# Tuning a nanobody against a Rhodobacterales helix-turn-helix protein

The target is a helix-turn-helix domain-containing protein from Rhodobacterales, possibly just one domain of it.

Target sequence: MPKLNRFEWLKAVLQSADLNSSTKAVASALSVQFANDKTGQLNPSLKTLDEFLAGMSLATIKRCLKQLVEFGWLFRSEGRGAGNHTEYDFRAPAKIIPFRPKK

Starting nanobody (VHH): QVQLQESGGGLVQAGGSLRLSCAASGHSFGNYGMGWFRQAPGKEREFVGAISFGGRSTSYADSVKDRFTISRDNAKNTVYLEMNNLKPEDTAVYYCAADFLGDYGDIEEDEVDYWGQGTQVTVSS

Structure prediction before any mutation:
Amino acid sequence: MPKLNRFEWLKAVLQSADLNSSTKAVASALSVQFANDKTGQLNPSLKTLDEFLAGMSLATIKRCLKQLVEFGWLFRSEGRGAGNHTEYDFRAPAKIIPFRPKK
Amino acid sequence: QVQLQESGGGLVQAGGSLRLSCAASGHSFGNYGMGWFRQAPGKEREFVGAISFGGRSTSYADSVKDRFTISRDNAKNTVYLEMNNLKPEDTAVYYCAADFLGDYGDIEEDEVDYWGQGTQVTVSS
């Protein structure tokens, strides 16, 4: 999947019919607050996200991140070195358009 | 989504070894940090160890450090707990746990997404 500029990515996320509003809020936090344009890093912990997203439970944040990964908006990898934080990349989901032959 | 099934438990003499396995069914196993918890009779369930979703990082409770080793084989959707130099205080039901975004060493019991049914390990003196 090609990488996107974080703001182009967020616009596409917000326009998705597959994602709920809480998931779009989490995506907004990732794009606006935690993406580092200088390093390309995106690696907030769940605790860091929870502290930033006041009023959203940790369980809800976790489900939202799962939705973003499952729908192809995020890719996960392990961080290098000490800390061992999850690294994320912004992705555009594969547009799989199921074709069902009419019979 | 993810179903977990432990195996390999049993009775072993103190000083002995056992290898527990946890087979996962379902997709996306490679996106889960995996862990082991245990519950002795009359005690609360406690953390034993965890391994990151890619397998590069592990953490352990102090009580089992240097004796237990956790590993995973993402091609087989399986996580393992190698238990060496077993002691009577290791007697417990051992549970496999999956935590979607759990960081290394940061799996809390209430953050676990899926639990196995448990396998009994009994260490005789």
């Amino acid at each position: 999947m090609p990488k996107l500029n974080r703001f182009e990515w967020l616009k596409a996320v917000l326009q998705s019919a597959d994602l709920n509003s809480s998931t779009k809020a989490v995506a907004s936090a990732l794009s606006v607050q935690f993406a580092n344009d200088k390093t390309g890093q995106l690696n907030p912990s769940l605790k860091t996200l929870d502290e930033f997203l006041a009023g959203m439970s940790l369980a809800t944040i976790k489900r939202c991140l799962k939705q973003l990964v499952e729908f192809g908006w995020l890719f996960r990898s392990e961080g290098r070195g000490a800390g061992n934080h999850t690294e994320y990349d912004f992705r555009a989901p594969a547009k799989i358009i199921p074709f069902r032959p009419k019979k | 989504q993810v179903q977990l099934q432990e195996s390999g438990g049993g009775l072993v003499q103190a000083g002995g070894s056992l290898r527990l396995s946890c087979a996962a069914s379902g997709h996306s196993f490679g996106n889960y940090g995996m862990g082991w918890f245990r519950q002795a009779p009359g005690k609360e369930r406690e953390f034993v160890g965890a391994i990151s979703f890619g397998g590069r990082s592990t953490s352990y409770a102090d009580s089992v450090k240097d004796r237990f080793t956790i590993s995973r084989d993402n091609a087989k959707n399986t996580v393992y707990l190698e238990m060496n130099n077993l002691k009577p205080e290791d007697t417990a039901v051992y549970y496999c746990a999956a935590d979607f975004l759990g960081d290394y060493g940061d799996i809390e019991e209430d953050e676990v997404d899926y639990w196995g049914q448990g396998t009994q390990v009994t260490v005789s003196s």

The site on the target spans helical residues (L46, K62, L65, K66, V69, E70), strand residues (R76, S77, Y88) and loop residues (S45, E78, G79, T86). Numbering runs sequentially along each chain, without an antibody scheme.

Nothing here is measured: structures and binding effects are all computational predictions. Each variant is made from the running best and compared with it. At first that is the starting nanobody, which has no reliable placement on the target.

## 1. D103->R

Predicted affinity decreases with D103->R. The substitution reverses a charge in the binder's CDR3, but neither version docks convincingly, so no particular contact can be blamed.

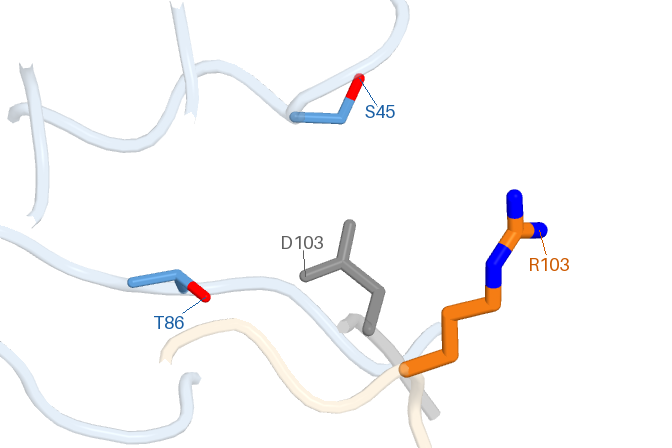
D103->R near target S45 and T86, with the old side chain gray, the new one orange and target residues blue. These views use one predicted model apiece and draw its polar contacts as dashes; the text follows the consensus of the predictions, so the two can differ.

## 2. Y32->Q

Y32->Q is expected to hurt. It exchanges an aromatic ring in CDR1 for a flexible amide. The binding position stays uncertain, leaving the loss unexplained.

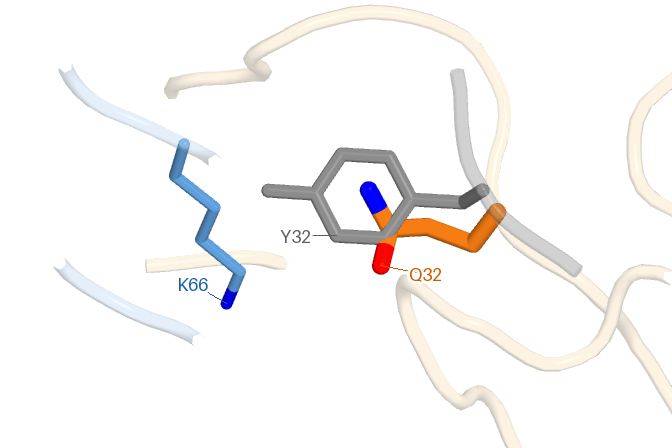
Y32->Q shown with target K66.

## 3. G54->S/F100->W/G102->D

G54->S/F100->W/G102->D is expected to be a weaker binder. Glycines in CDR2 and CDR3 gain polar side chains, and a CDR3 ring grows. With no dependable complex, the result says little about any one of these substitutions.

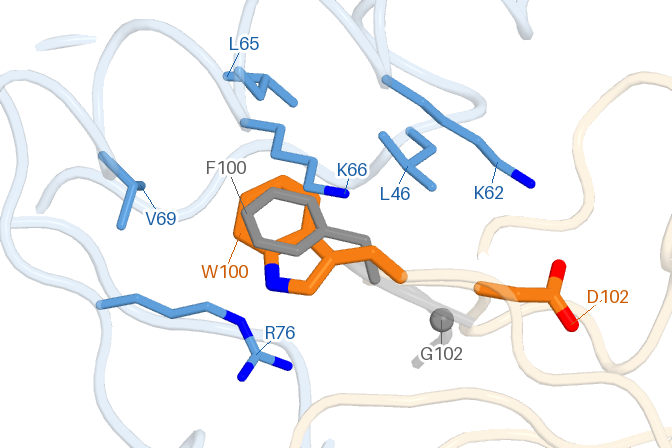
F100->W and G102->D with target L46, K62, L65, K66, V69 and R76.

## 4. G54->N

For G54->N, the predicted effect is negative. Asparagine adds bulk and hydrogen-bonding groups to CDR2, but the nanobody still finds no settled orientation.

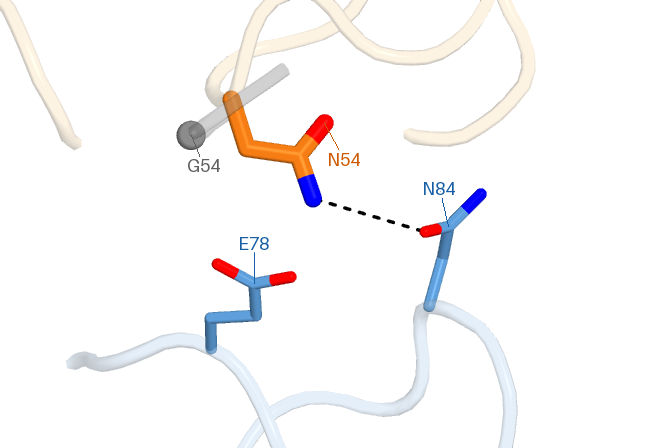
G54->N beside target E78 and N84.

## 5. Y32->R/D99->L/F100->L/D113->L

Predicted binding is weaker with Y32->R/D99->L/F100->L/D113->L. The variant removes acidic and aromatic side chains from CDR3 and puts a positive charge in CDR1. That could be a poor match for a site rich in basic residues, though there is no trustworthy interface to check. The start remains the running best.

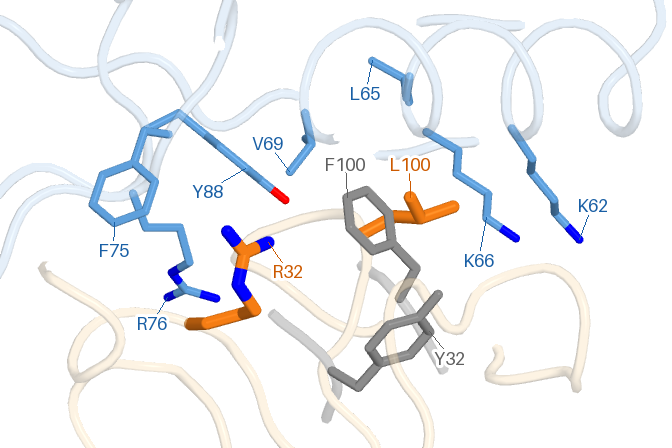
F100->L and Y32->R with target K62, L65, K66, V69 and R76.

## 6. D99->E/L101->T/G102->D

Predicted affinity increases greatly with D99->E/L101->T/G102->D, which becomes the running best. The nanobody now has a defined position. In its CDR3, T101 makes a backbone hydrogen bond to target R76, and D102 rests against target L46 and hydrogen-bonds to that residue's backbone. Binder E99 only grazes target K62.

Aspartate is a good acceptor for exposed backbone NH groups, so D102 is a plausible anchor. However, G102->D was also part of variant 3, and no member of this trio can take the credit alone.

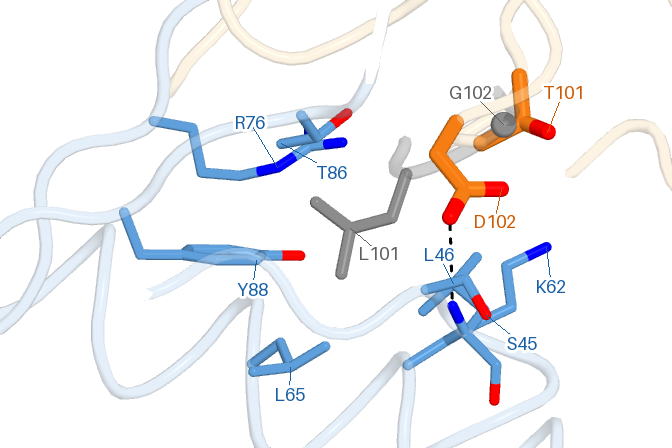
L101->T and G102->D among target S45, L46, K62, R76 and T86.

## 7. G54->K

G54->K is expected to hurt. The CDR2 glycine has only marginal contact with target E78, whereas lysine lies against it and adds a backbone hydrogen bond. Despite the opposite charges, no salt bridge appears.

Elsewhere, binder F100 gains contact with target V69, while binder Y104 loses its contact with target E78. Perhaps the long side chain disturbs its neighbours. Variant 6 stays the running best.

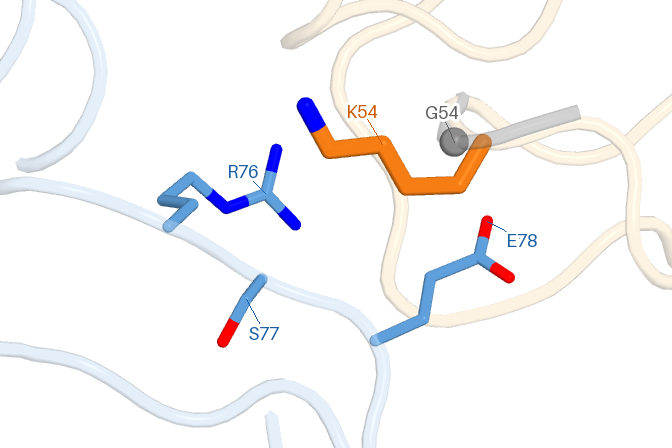
G54->K next to target R76, S77 and E78.

## 8. R56->S/F100->W/Y104->T/D113->E

R56->S/F100->W/Y104->T/D113->E is expected to be a stronger binder, and all four substitutions carry forward. Like the phenylalanine, W100 lies against target L65, K66 and R76 and makes a backbone hydrogen bond to K62. Its larger ring also contacts target K62 and V69. Binder E113 preserves the salt bridge to target K66.

Some contacts are given up. In CDR2, S56 hydrogen-bonds to target E78 but lacks the arginine's salt bridge there and its bond to the G79 backbone. In CDR3, T104 loses the tyrosine's contacts with target E78, N84 and T86.

Meanwhile, binder F53 reaches target T86, binder G55 forms a backbone hydrogen bond to target E78, and binder D102 meets target S45. The smaller side chains may let the loops settle closer, but the individual effects cannot be separated.

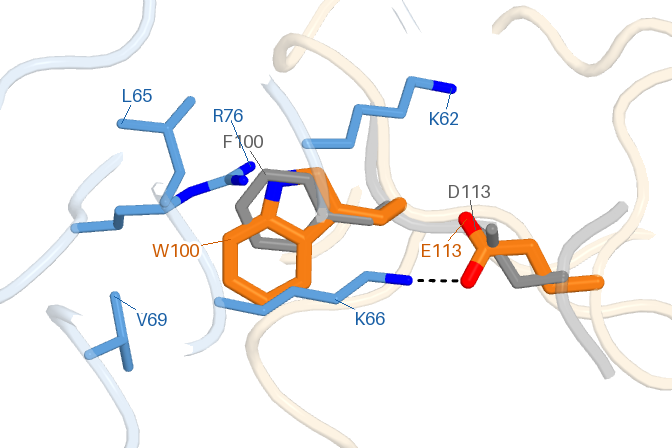
F100->W and D113->E with target K62, L65, K66, V69 and R76.

## 9. S57->G

Predicted binding is essentially unchanged by S57->G. This CDR2 serine merely brushes target N84, and glycine makes no lasting contact, so the position seems peripheral. The substitution is not kept.

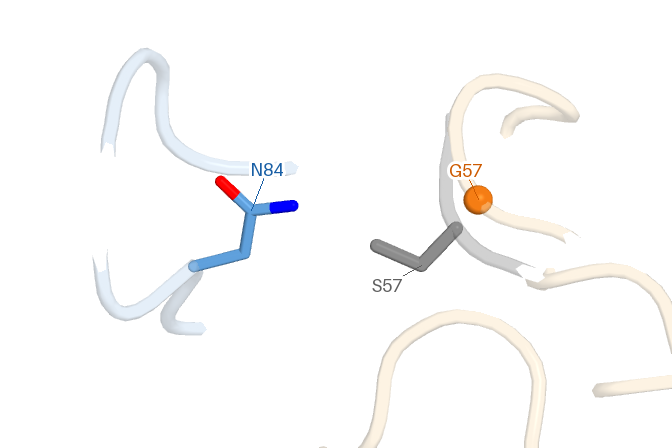
S57->G near target N84.

## 10. N31->W/S52->K/G54->K/D102->M

Predicted affinity decreases sharply with N31->W/S52->K/G54->K/D102->M. In CDR1, W31 turns faint contacts into packing with target V69 and E70 and a backbone hydrogen bond to R76. Both new CDR2 lysines lie against target E78, with binder K52 trading the serine's hydrogen bond to E78 for one to the target's N84 backbone.

Binder M102, however, loses the aspartate's hold on target S45 and L46. Its neighbours rearrange: W100's backbone bond moves from target K62 to R76, and T101 gives up its R76 bond and touches L46. Binder F53 also leaves target T86. The added contacts apparently cannot make up for a displaced CDR3.

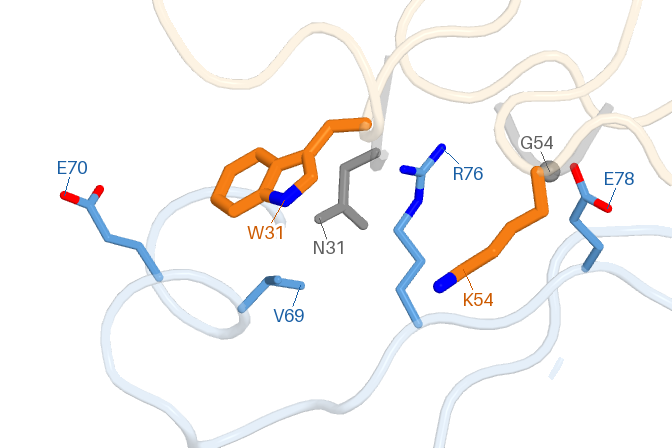
N31->W and G54->K with target V69, E70, R76 and E78.

## 11. F53->R/D102->V/D103->N

With F53->R/D102->V/D103->N, predicted binding is much weaker, and the nanobody no longer docks reliably. In the running best, F53 covers target R76, S77, E78 and T86, and D102 holds target S45 and L46. Binder D103 contacts target E78, N84 and H85 and bonds to the G79 backbone.

Arginine would bring like charge close to target R76, and valine has no side-chain acceptor for the L46 backbone. Either could matter, as could neutralizing binder position 103.

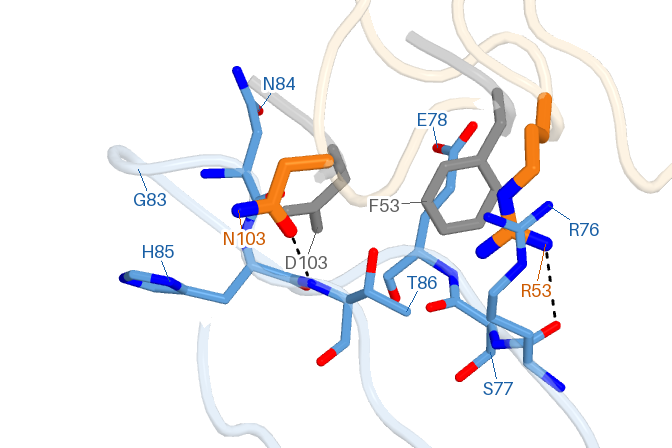
F53->R and D103->N with target R76, S77, E78, N84, H85 and T86.

## 12. F53->Y/G54->S/T101->S/D102->G

The predicted effect of F53->Y/G54->S/T101->S/D102->G is strongly negative. The binding mode becomes uncertain. Binder G54 and T101 had made backbone bonds, to target E78 and R76 respectively, which serine could in principle keep. Likelier causes are the loss of the D102 side chain beside target L46 or the extra hydroxyl on the ring facing target R76 and T86.

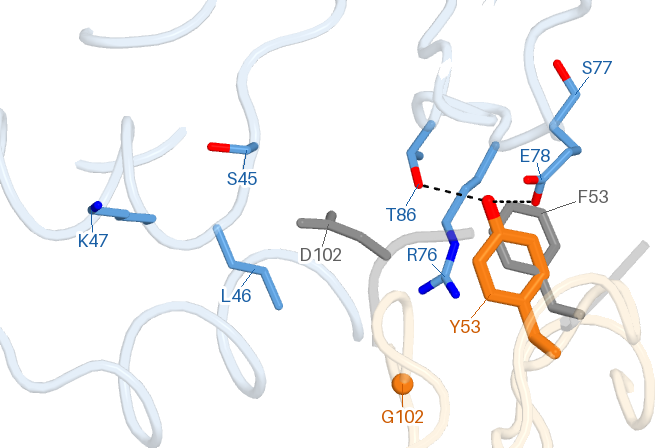
F53->Y and D102->G with target S45, L46, R76, S77, E78 and T86.

## 13. W100->Q

W100->Q is expected to hurt severely. Changing this CDR3 residue alone is enough to lose the defined complex. Tryptophan spreads over target L65 and V69 and alongside K62, K66 and R76, whose long side chains offer nonpolar surface too. A narrow, polar glutamine presumably cannot cover that patch.

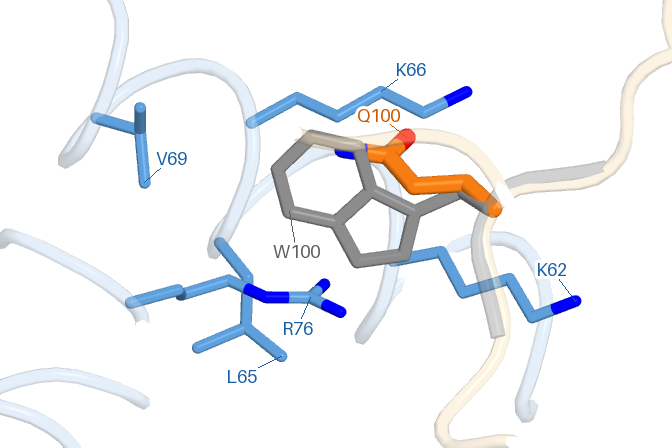
W100->Q laid onto the earlier design's pose, with target K62, L65, K66, V69 and R76.

## 14. W100->Y

Predicted affinity decreases with W100->Y, although the complex holds. Tyrosine keeps the backbone bond to target K62 and the packing with K62, L65, K66 and R76. It adds a hydrogen bond to R76 but misses V69. Together with the glutamine result, this suggests that a ring preserves the binding mode and a broader ring fits better.

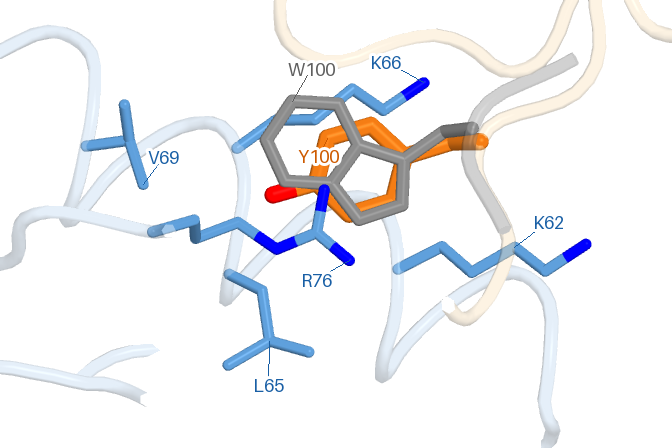
W100->Y against target K62, L65, K66, V69 and R76.

## 15. F53->V

F53->V is expected to be a far weaker binder. Without the CDR2 ring across target R76, S77, E78 and T86, the nanobody has no secure placement. Valine is hydrophobic too, so reach and a flat shape probably matter here.

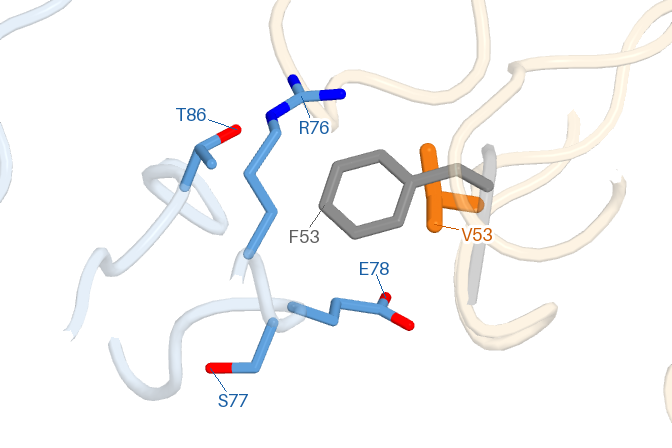
F53->V facing target R76, S77, E78 and T86.

## 16. S56->R/W100->F/T101->A/E113->D

Predicted binding is weaker for S56->R/W100->F/T101->A/E113->D, so variant 8 remains the running best. Binder R56 regains its salt bridge to target E78 but comes near the like-charged target R80. Binder F100 falls short of target V69, and F53 loses its backbone bond to target E78.

Binder A101 keeps the backbone bond to target R76, and D113 pairs with both target K62 and K66. The extra salt bridges do not rescue the combination, perhaps because of repulsion and the smaller ring.

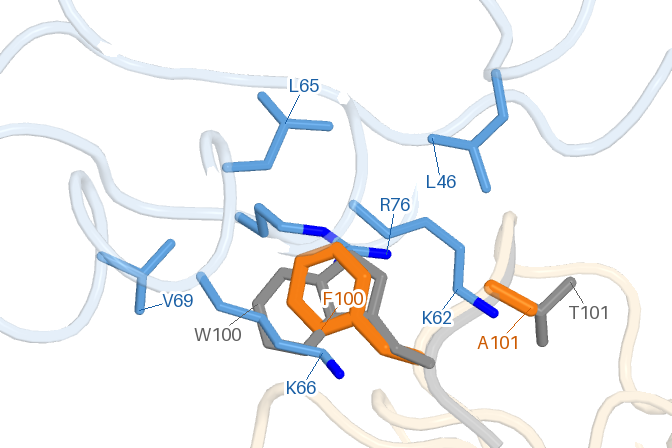
W100->F and T101->A with target L46, K62, L65, K66, V69 and R76.

## 17. G54->S

G54->S is expected to help, and it joins the running best. Serine sits against target E78 in place of glycine's backbone hydrogen bond, and binder D102 gains a hydrogen bond to target T86. On the other hand, binder S52 and F53 lose their contacts with E78.

That exchange does not clearly explain the gain, though a small side chain may seat CDR2 better. The same substitution appeared in variants 3 and 12, where its effect was mixed with others.

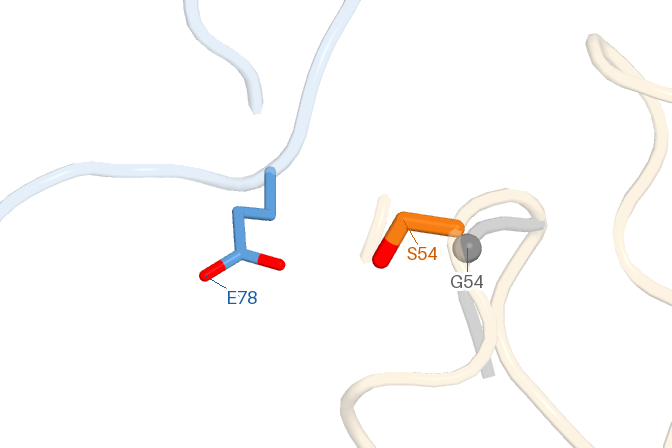
G54->S beside target E78.

## 18. S54->H

Predicted affinity decreases steeply with S54->H, which is dropped. Histidine contacts target S77 as well as E78, and binder S56 gains a hydrogen bond to E78, but binder D102 loses its bond to target T86. As with lysine, a large residue here may shift the other contacts.

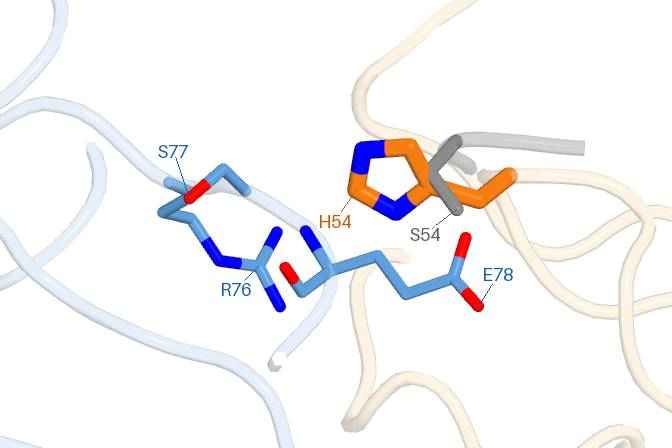
S54->H with target R76, S77 and E78.

## 19. F53->Y/W100->F/D102->G

F53->Y/W100->F/D102->G is expected to be a much weaker binder, and its position on the target is unresolved. It alters the ring on target R76, S77 and T86, shrinks the ring on target L65, and removes the aspartate bonded to target L46 and T86. Earlier designs dock with F100, so suspicion falls mainly on the other two substitutions, both shared with variant 12.

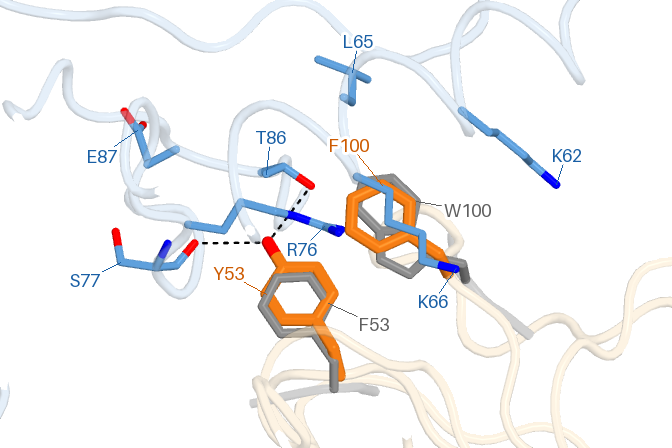
W100->F and F53->Y with target K62, L65, K66, R76, S77 and T86.

## What this target wants from a binder

The overall best is variant 17, with a confidently modelled interface and far stronger predicted binding than the start. It carries G54->S/R56->S/D99->E/F100->W/L101->T/G102->D/Y104->T/D113->E.

Final sequence: QVQLQESGGGLVQAGGSLRLSCAASGHSFGNYGMGWFRQAPGKEREFVGAISFSGSSTSYADSVKDRFTISRDNAKNTVYLEMNNLKPEDTAVYYCAAEWTDDTGDIEEDEVEYWGQGTQVTVSS

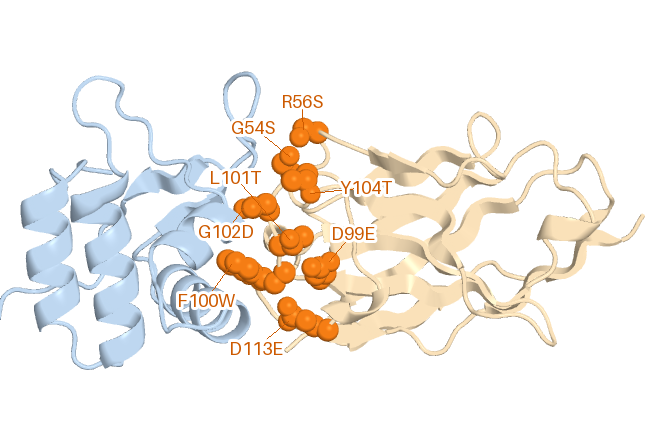
The final complex, with the target pale blue, the binder pale orange and side chains that differ from the start as orange spheres.

The predictions favor two aromatic anchors, each supported by single substitutions. Binder W100 covers target K62, L65, K66 and R76, and binder F53 lies across target R76, S77 and T86.

Around these, they favor acidic residues in CDR3. D102 hydrogen-bonds to the target's L46 backbone and T86. Every variant that replaces it fares far worse, although always with other substitutions. Binder E99 and E113 form salt bridges to target K62 and K66 respectively, and binder D103 contacts target E78 and T86. Binder N31 and T101 bond to target R76 through backbone, so their side-chain needs are less clear.

Beside target E78, the predictions favor small polar residues: serine at binder position 54 and, less certainly, at 56. They argue against lysine or histidine at 54, against shrinking either aromatic anchor, and against adding positive charge just to pair with E78.